Q: What surface of the target does this antibody cover?

A: The target is a cupin domain-containing protein from Archaeoglobi. The antibody's variable domains cover a patch of strands and adjoining loops, where aliphatic and aromatic side chains lie among charged ones. All structures and outcomes discussed here are computed, not measured.

Q: These are the starting sequences, numbered sequentially along each chain rather than by an antibody scheme.

Target: MRLESLKWEDRGVYRVAKGFELSNDCFTQIVEVKPKKEVKKHYHEKQTEIFVILGGEAIMGIGDKVYSAKTGDVFICRPKERHWVKNYGNEPFRILVFKYNYAENDIFWEE

Antibody: VH: EVQLVESGGGLVQPGKSLKLSCEASGFTFSDYSMHWVRQAPGRGLESVAYINYDGSTTKYADAVKGRFTVSRDNAKNLLFLQMNILKSEDTAMYYCARQLSVMDYWGQGTMVTVSS VL: DIQMTQSPSSLPASLGDRVTINCQASQDIGFDLNWYQQKPGKAPKLLIYYAQLLHDGVPSRFSGSGSGRDSSFTISSLESEDIGSYYCQQLKNLPYTFGPGTKLEIK

Co-folded model of the target and the binder:
């Protein structure tokens, strides 16, 4: 599977491409946070996410910790952990996201 | 090598004007928001002015609103602070600083002294 | 404007000591906080950003913690080159206000 072959859905500050579906509530996707954009603080009640950084650099907050996220870094975001992403750079910040325990309407914005 | 070099400071009488410059090199100036920060002798740091990367947004400390104007020339890698109606309390070292995500680099400063 | 305070205002310490400086904000600033070191006669230098991240080239004896209204800065083992003034700064809302500073001295 190659990046140039993916079907992207533009969601404003980021775009998303569908990955593999492992079950009804477990799948992967690729997310690109656009240059100079941010994903504001939010959390999930049920969903766990694993983030594998594929490209670019950004500042990520997860719970009480802040990271200078770079290619090859791996993070976990557990249920109820507040998280956000700020891409101050000129390149897309690209993330492979593994989602476990996905549920509809399970995103809660705090900013 | 990242450099920010302030100039234009000096001794000036109250009520007069002075224009500070900050010359940037070693990085893509137009990617960065810029700040003027001052420090009176023996005192702490005080934010003076902010200008975003393309110059479309500016903000000022209350003490300088209406008297100071920040501007930038991205083609020439220059940041400016026009200081009008100077007062003795404006006496300070004036620093420029860059910000991409955070304010990570500061110039060495230029001294402004406002005295009769 | 968001008001920032620091404690202590002056901190005499011995080489090798663990040193902690506290910073308080008048409102919740999340992680939007920097720590700076200023040597006499020099420009401030960024040490910590986003309350917890070490700036490139900063020795690992420096650390930051906290969020919200209360943050702290720690030097795990004081060295002679650490003499100077230390400032916190909030970056939540413009103008990005500074704490009043802490003067660190070797006794």
């Amino acid at each position: 599977m190659r990046l140039e072959s993916l079907k992207w859905e533009d969601r404003g500050v980021y775009r998303v491409a569908k990955g593999f579906e492992l079950s009804n509530d477990c799948f992967t996707q690729i997310v690109e946070v656009k240059p100079k954009k941010e994903v504001k603080k939010h959390y999930h009640e049920k969903q766990t996410e694993i983030f594998v950084i594929l490209g670019g650099e950004a500042i990520m907050g997860i719970g009480d910790k802040v990271y200078s996220a770079k290619t090859g870094d791996v993070f976990i975001c557990r249920p109820k952990e507040r998280h956000w992403v700020k891409n101050y750079g000129n390149e897309p910040f690209r993330i492979l996201v593994f989602k476990y325990n996905y549920a509809e309407n399970d995103i809660f914005w705090e900013e | 090598e990242v450099q920010l070099v302030e100039s234009g400071g000096g001794l000036v009488q109250p009520g007069k004007s002075l224009k500070l410059s900050c010359e940037a090199s070693g990085f893509t100036f137009s990617d960065y928001s810029m700040h003027w920060v001052r420090q009176a002798p023996g005192r702490g740091l005080e934010s003076v002015a902010y200008i975003n990367y393309d110059g479309s947004t500016t903000k000022y400390a209350d003490a300088v609103k209406g008297r100071f104007t920040v501007s930038r020339d991205n083609a020439k890698n220059l940041l400016f602070l026009q200081m009008n109606i100077l007062k003795s309390e404006d006496t300070a070292m004036y620093y420029c600083a860059r910000q991409l995500s955070v304010m990570d680099y500061w110039g060495q400063g230029t001294m402004v002294t406002v005295s009769s | 404007d968001i008001q920032m305070t620091q404690s202590p205002s002056s901190l005499p310490a011995s080489l090798g000591d663990r040193v902690t400086i506290n910073c308080q904000a008048s409102q919740d600033i999340g992680f939007d906080l920097n720590w700076y070191q200023q040597k006499p006669g020099k420009a401030p230098k960024l040490l910590i950003y986003y309350a917890q991240l070490l700036h490139d080239g900063v020795p690992s004896r420096f650390s930051g913690s906290g969020s919200g209204r209360d943050s702290s800065f720690t030097i795990s083992s004081l060295e002679s080159e650490d003499i100077g003034s230390y400032y916190c700064q909030q970056l939540k809302n413009l103008p990005y206000t500074f704490g009043p500073g802490t003067k660190l001295e070797i006794k």

Each mutant is compared with the template, meaning the best design so far. Light-chain Tyr50 lies against the target's Ile59, Val66, Trp84 and Lys86 and hydrogen-bonds to Tyr88. Is the antibody predicted to bind better with Tyr50→His?

A: No, far worse, and it no longer settles into a reliable pose. Histidine is smaller and more polar, so it probably cannot cover the same hydrophobic surface.

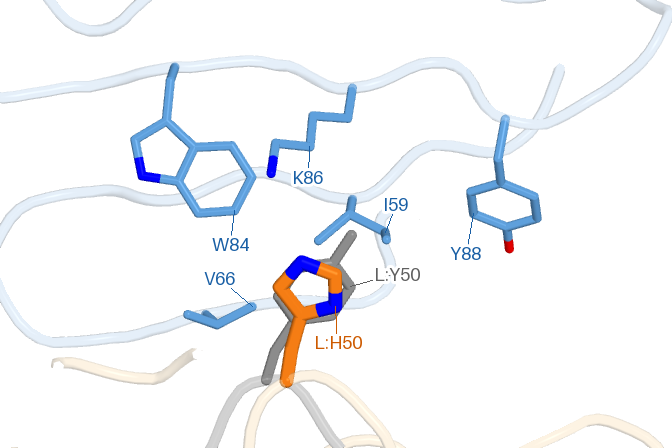
Light-chain Tyr50→His near the target's Ile59, Val66, Trp84, Lys86 and Tyr88, with the old side chain gray, the new one orange and target residues blue. Each close-up shows one of several predicted models, with close polar atoms joined by dashes; the text follows the consensus of the predictions, so the two can differ.

Q: Light-chain Asp32 forms a salt bridge with the target's Lys86. Which direction does predicted binding move with Asp32→Ile?

A: Sharply downward, with no dependable placement on the target. Isoleucine cannot pair with a charge, which likely leaves the lysine without a partner.

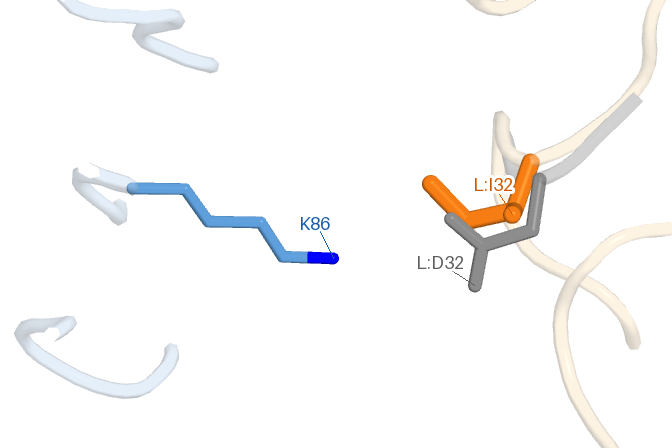
Light-chain Asp32→Ile, overlaid on the template's pose, beside the target's Lys86.

Q: Heavy-chain Ser101 rests against the target's Tyr88. Does Ser101→Val make this a better predicted binder?

A: No, it is about the same. Valine also rests against Tyr88, which suggests that the serine hydroxyl is dispensable. The template keeps serine.

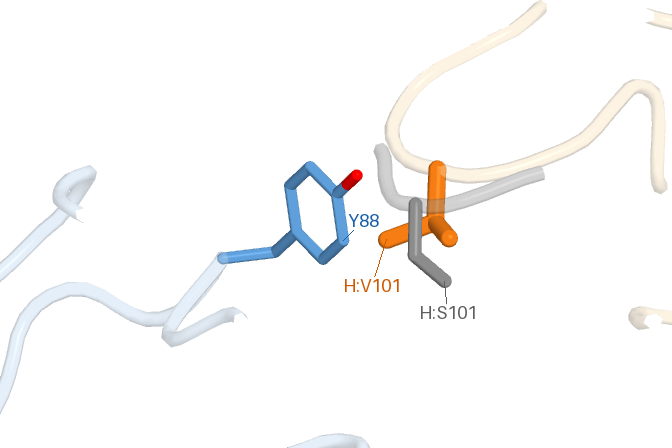
Heavy-chain Ser101→Val beside the target's Tyr88.

Q: Light-chain Leu53 touches the target's Ile59, Val66 and Tyr67. My colleague expects the Leu53→Met mutant to bind more poorly than the template. Do the predictions agree?

A: Yes, it fares much worse, and its position becomes uncertain. Both residues are hydrophobic, so leucine's branched shape may matter here.

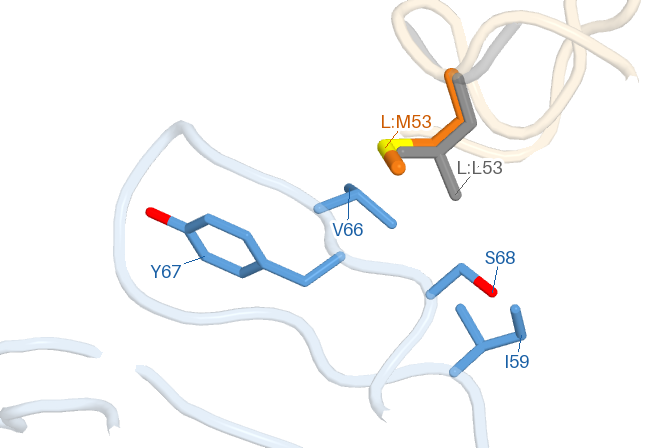
Light-chain Leu53→Met, overlaid on the template's pose, near the target's Ile59, Val66, Tyr67 and Ser68.

Q: Light-chain Phe31 sits against the target's Asp64 and Val66, and Tyr50 also reaches Val66. Is modelled binding better with light-chain Phe31→Tyr/Tyr50→Trp?

A: No, far worse, and no convincing complex emerges. Both replacements are aromatic but larger, so crowding is plausible, though either could be responsible.

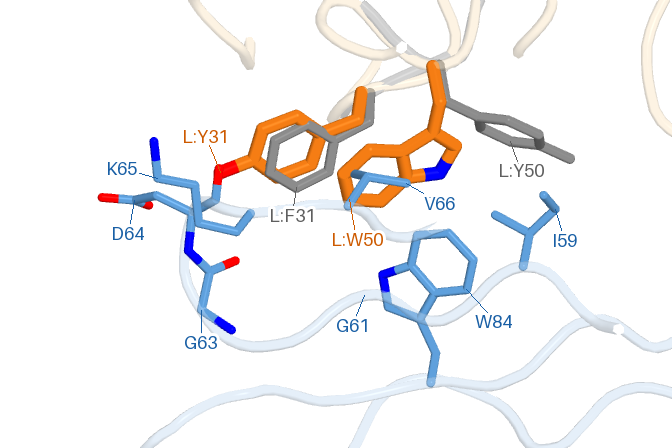
Light-chain Phe31→Tyr/Tyr50→Trp, overlaid on the template's pose, near the target's Ile59, Asp64, Val66 and Trp84.

Q: Heavy-chain Leu100 leans on the target's Tyr88. Where does predicted binding go with heavy-chain Leu100→Arg/light-chain Phe31→Leu, which also removes the ring beside the target's Asp64 and Val66?

A: Steeply down, leaving the pose unresolved. Losing that flat ring may loosen the fit, but the arginine's effect cannot be separated from it.

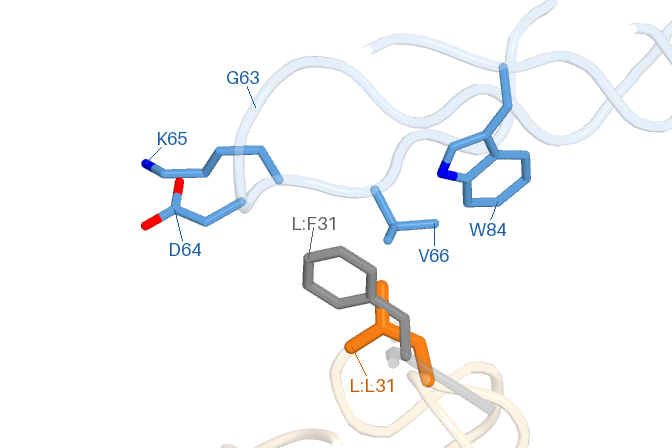
Light-chain Phe31→Leu near the target's Gly63, Asp64, Val66 and Trp84.

Q: Heavy-chain Asp31 has a backbone hydrogen bond to the target's Lys36 and a hydrogen bond to Asn90. Does heavy-chain Asp31→Phe/light-chain Phe31→Tyr, which also alters the ring on the target's Val66, make a better binder in the model?

A: No, a much worse one, without a trustworthy pose. Phenylalanine's side chain cannot hydrogen-bond to Asn90, but the tyrosine, shared with an earlier losing mutant, could equally be the cause.

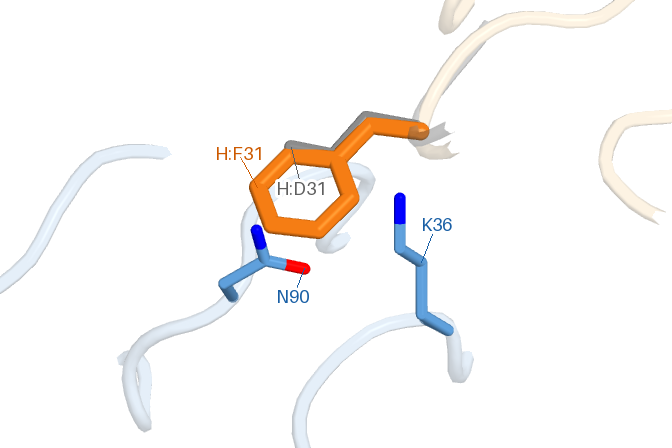
Heavy-chain Asp31→Phe, overlaid on the template's pose, near the target's Lys36 and Asn90.

Q: Heavy-chain Ser33 has no steady contact with the target. Is my colleague right to expect weaker binding from Ser33→Asp?

A: No, it is predicted to bind more strongly, and this mutant becomes the template. The aspartate makes no steady contact either, so contacts do not explain the gain. Longer-range attraction to the target's lysines is one possibility.

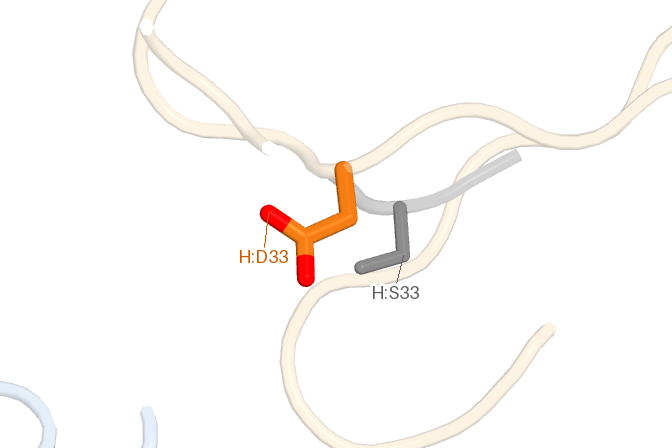
Heavy-chain Ser33→Asp, with no target residue close enough to be drawn.

Q: In this template, light-chain Phe31 touches the target's Trp84 as well as Asp64 and Val66. Is predicted binding better with Phe31→Ile?

A: No, far worse, and the antibody finds no clear seat. Isoleucine keeps the hydrophobic character, so the shape of the phenyl ring seems to count.

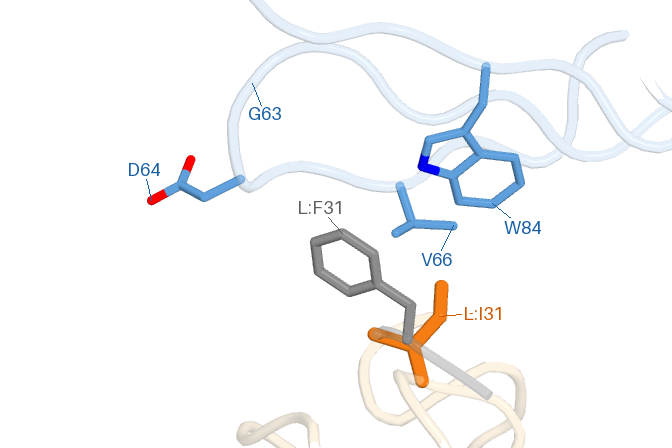
Light-chain Phe31→Ile near the target's Gly63, Asp64, Val66 and Trp84.

Q: Light-chain Tyr50 still spans the patch from the target's Ile59 to Tyr88, while Leu53 touches Ile59, Val66, Tyr67 and Ser68. Which way does computed binding move with Tyr50→Asn/Leu53→Ile?

A: Far downward, with the docking left in doubt. Asparagine removes the ring and isoleucine shifts a branch point. Either could spoil the fit around the target's Ile59 and Val66.

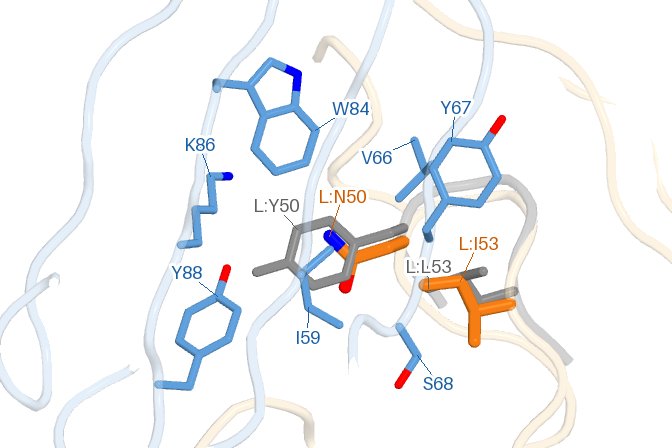
Light-chain Tyr50→Asn/Leu53→Ile near the target's Ile59, Val66, Tyr67, Trp84 and Tyr88.

Q: Light-chain Gln52 hydrogen-bonds to the backbone of the target's Asp64 and Val66 and also lies against Val66. Heavy-chain Leu100 contacts the target's Tyr88. Does heavy-chain Leu100→Lys/light-chain Gln52→Lys make a better predicted binder?

A: No, a far worse one, whose pose is unreliable. Glutamine's amide both donates and accepts hydrogen bonds, whereas lysine only donates. That may matter, but this pair cannot assign the loss to either change.

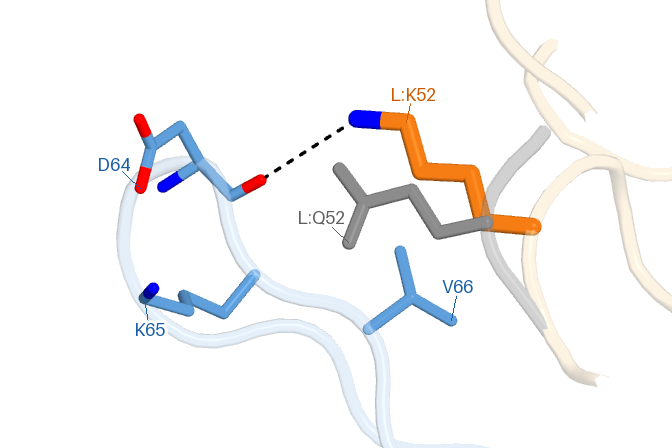
Light-chain Gln52→Lys near the target's Asp64, Lys65 and Val66.

Q: Heavy-chain Asp31 bonds to the target's Lys36 and Asn90, and Ser101 meets Tyr88. My colleague thinks Asp31→Thr/Ser101→Tyr will bind more poorly. What is predicted?

A: The prediction sides with your colleague: it is worse, and no firm pose appears. Threonine may lose the bond to the target's Asn90, or tyrosine may be too bulky where serine and valine both fit.

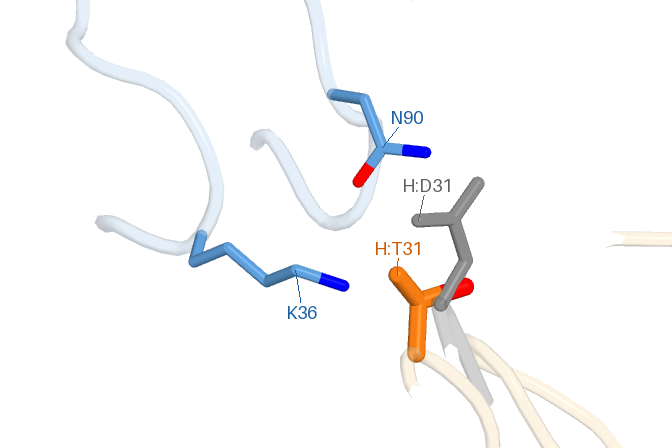
Heavy-chain Asp31→Thr near the target's Lys36 and Asn90.

Q: Heavy-chain Leu100 and Ser101 both touch the target's Tyr88. Is the antibody expected to bind better with Leu100→Lys/Ser101→Pro?

A: Yes, better, and both changes enter the template. Both new residues lie against Tyr88, although light-chain Tyr50 loses contact with the target's Val66. Lysine's long carbon chain can rest on an aromatic ring, and proline may stiffen the loop, but neither can be credited alone. Since this lysine is tolerated here, suspicion for the earlier double-lysine loss shifts toward light-chain Gln52→Lys.

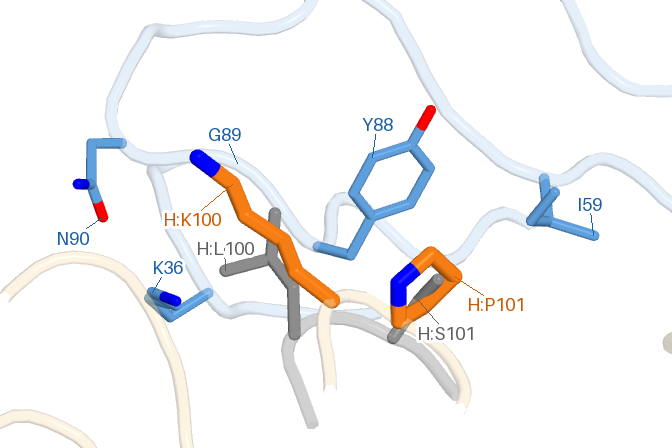
Heavy-chain Leu100→Lys/Ser101→Pro near the target's Lys36, Ile59, Tyr88 and Asn90.

Q: Light-chain Asp32 pairs with the target's Lys86. Light-chain Gln52 keeps its bonds to the target's backbone and now touches Lys65 as well as Val66. Which direction does predicted binding take with Asp32→Gln/Gln52→Trp?

A: Strongly downward, with no credible arrangement of the complex. One change removes the salt bridge's negative charge and the other swaps an amide for a bulky ring, so both are plausible causes.

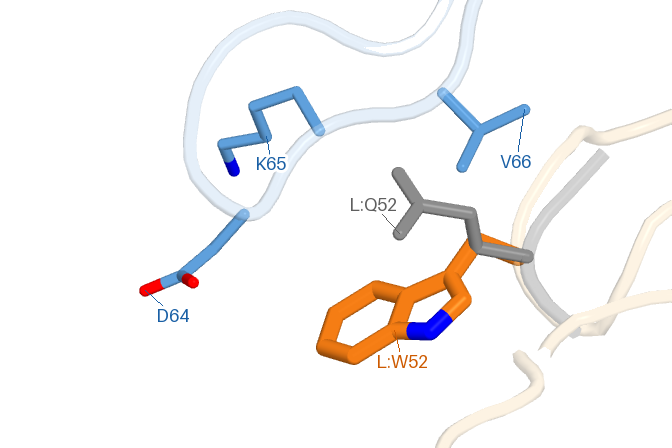
Light-chain Gln52→Trp near the target's Asp64, Lys65 and Val66.

Q: Neither heavy-chain Gln99 nor light-chain Leu91 touches the target steadily. Does heavy-chain Gln99→Glu/light-chain Leu91→Phe make this a better binder in the model?

A: Yes, it does, and the template takes both. Neither new residue makes steady contact, but light-chain Tyr50 regains its contact with the target's Val66. The effect may be indirect, through loop support or overall charge, and the two contributions cannot be separated.

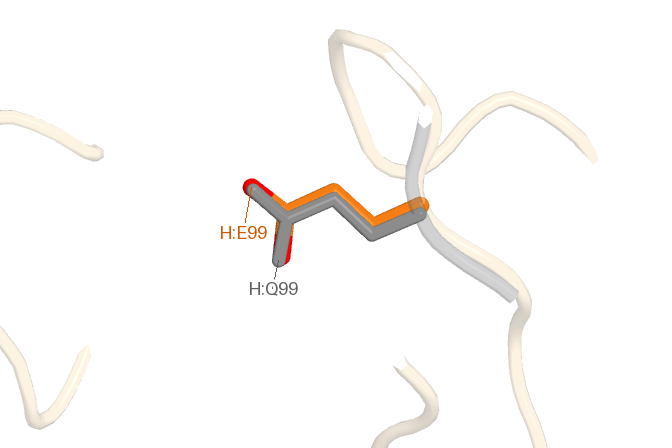
Heavy-chain Gln99→Glu, with no target residue close enough to be drawn.

Q: Light-chain Phe31 still lies against the target's Asp64, Val66 and Trp84. Is it true, as my colleague expects, that Phe31→Lys binds more poorly?

A: Yes, predicted binding is much weaker, and the pose is ill defined. Lysine could in principle pair with Asp64, but that apparently cannot replace a ring against Val66 and Trp84.

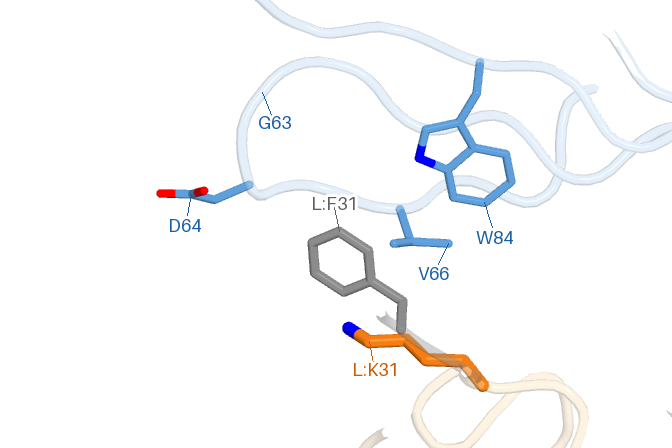
Light-chain Phe31→Lys near the target's Gly63, Asp64, Val66 and Trp84.

Q: Light-chain Gln52 still bonds to the backbone of the target's Asp64 and Val66 and touches Lys65 and Val66. Is predicted binding better with Gln52→Lys alone?

A: No, worse. Lysine keeps a hydrogen bond to the Asp64 backbone but loses the one to Val66, along with the packing against Lys65 and Val66. This supports the idea that the amide suits this stretch of backbone. The template keeps glutamine.

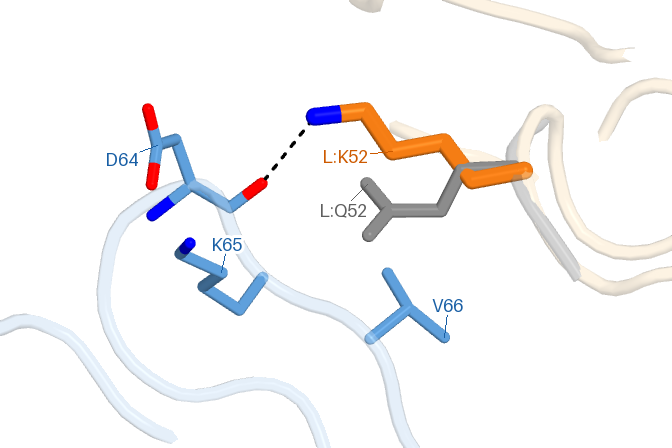
Light-chain Gln52→Lys beside the target's Asp64, Lys65 and Val66.

Q: Which design comes out best overall?

A: The one carrying heavy-chain Ser33→Asp/Gln99→Glu/Leu100→Lys/Ser101→Pro and light-chain Leu91→Phe. It is predicted to bind far better than the start, although confidence in its interface is only moderate.

Final design: VH: EVQLVESGGGLVQPGKSLKLSCEASGFTFSDYDMHWVRQAPGRGLESVAYINYDGSTTKYADAVKGRFTVSRDNAKNLLFLQMNILKSEDTAMYYCAREKPVMDYWGQGTMVTVSS VL: DIQMTQSPSSLPASLGDRVTINCQASQDIGFDLNWYQQKPGKAPKLLIYYAQLLHDGVPSRFSGSGSGRDSSFTISSLESEDIGSYYCQQFKNLPYTFGPGTKLEIK

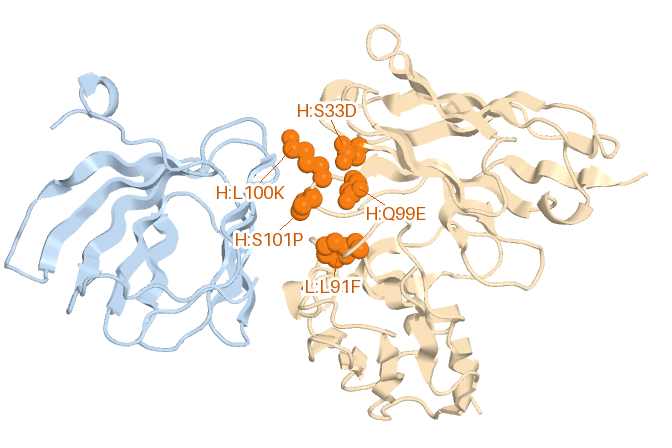
The whole final complex, with the target pale blue, the antibody pale orange and side chains that differ from the start as orange spheres.

Q: What does this target want from a binder?

A: The predictions favor keeping the light-chain contact residues as they are. Phe31, Tyr50 and Leu53 cover the hydrophobic patch around the target's Ile59, Val66, Tyr67 and Trp84, and their exact shapes appear to matter. Light-chain Asp32 supplies a negative charge for the target's Lys86, and Gln52 an amide for the backbone of Asp64 and Val66. Every mutant altering any of these light-chain residues fares worse, so even conservative swaps look risky.

The heavy chain offers more freedom. Beside the target's Tyr88, the predictions favor Lys100 together with Pro101, which also reaches the target's Ile59 in the final design. Heavy-chain Asp31 is worth keeping for its hydrogen bond to the target's Asn90, though it is never changed alone. The other predicted gains come from residues without steady target contact: heavy-chain Asp33, and heavy-chain Glu99 paired with light-chain Phe91. The predictions thus favor tuning the heavy-chain loops and nearby supporting residues, while avoiding any change that reshapes the light-chain hydrophobic cluster, removes the salt bridge or gives up the bonds to the target's backbone.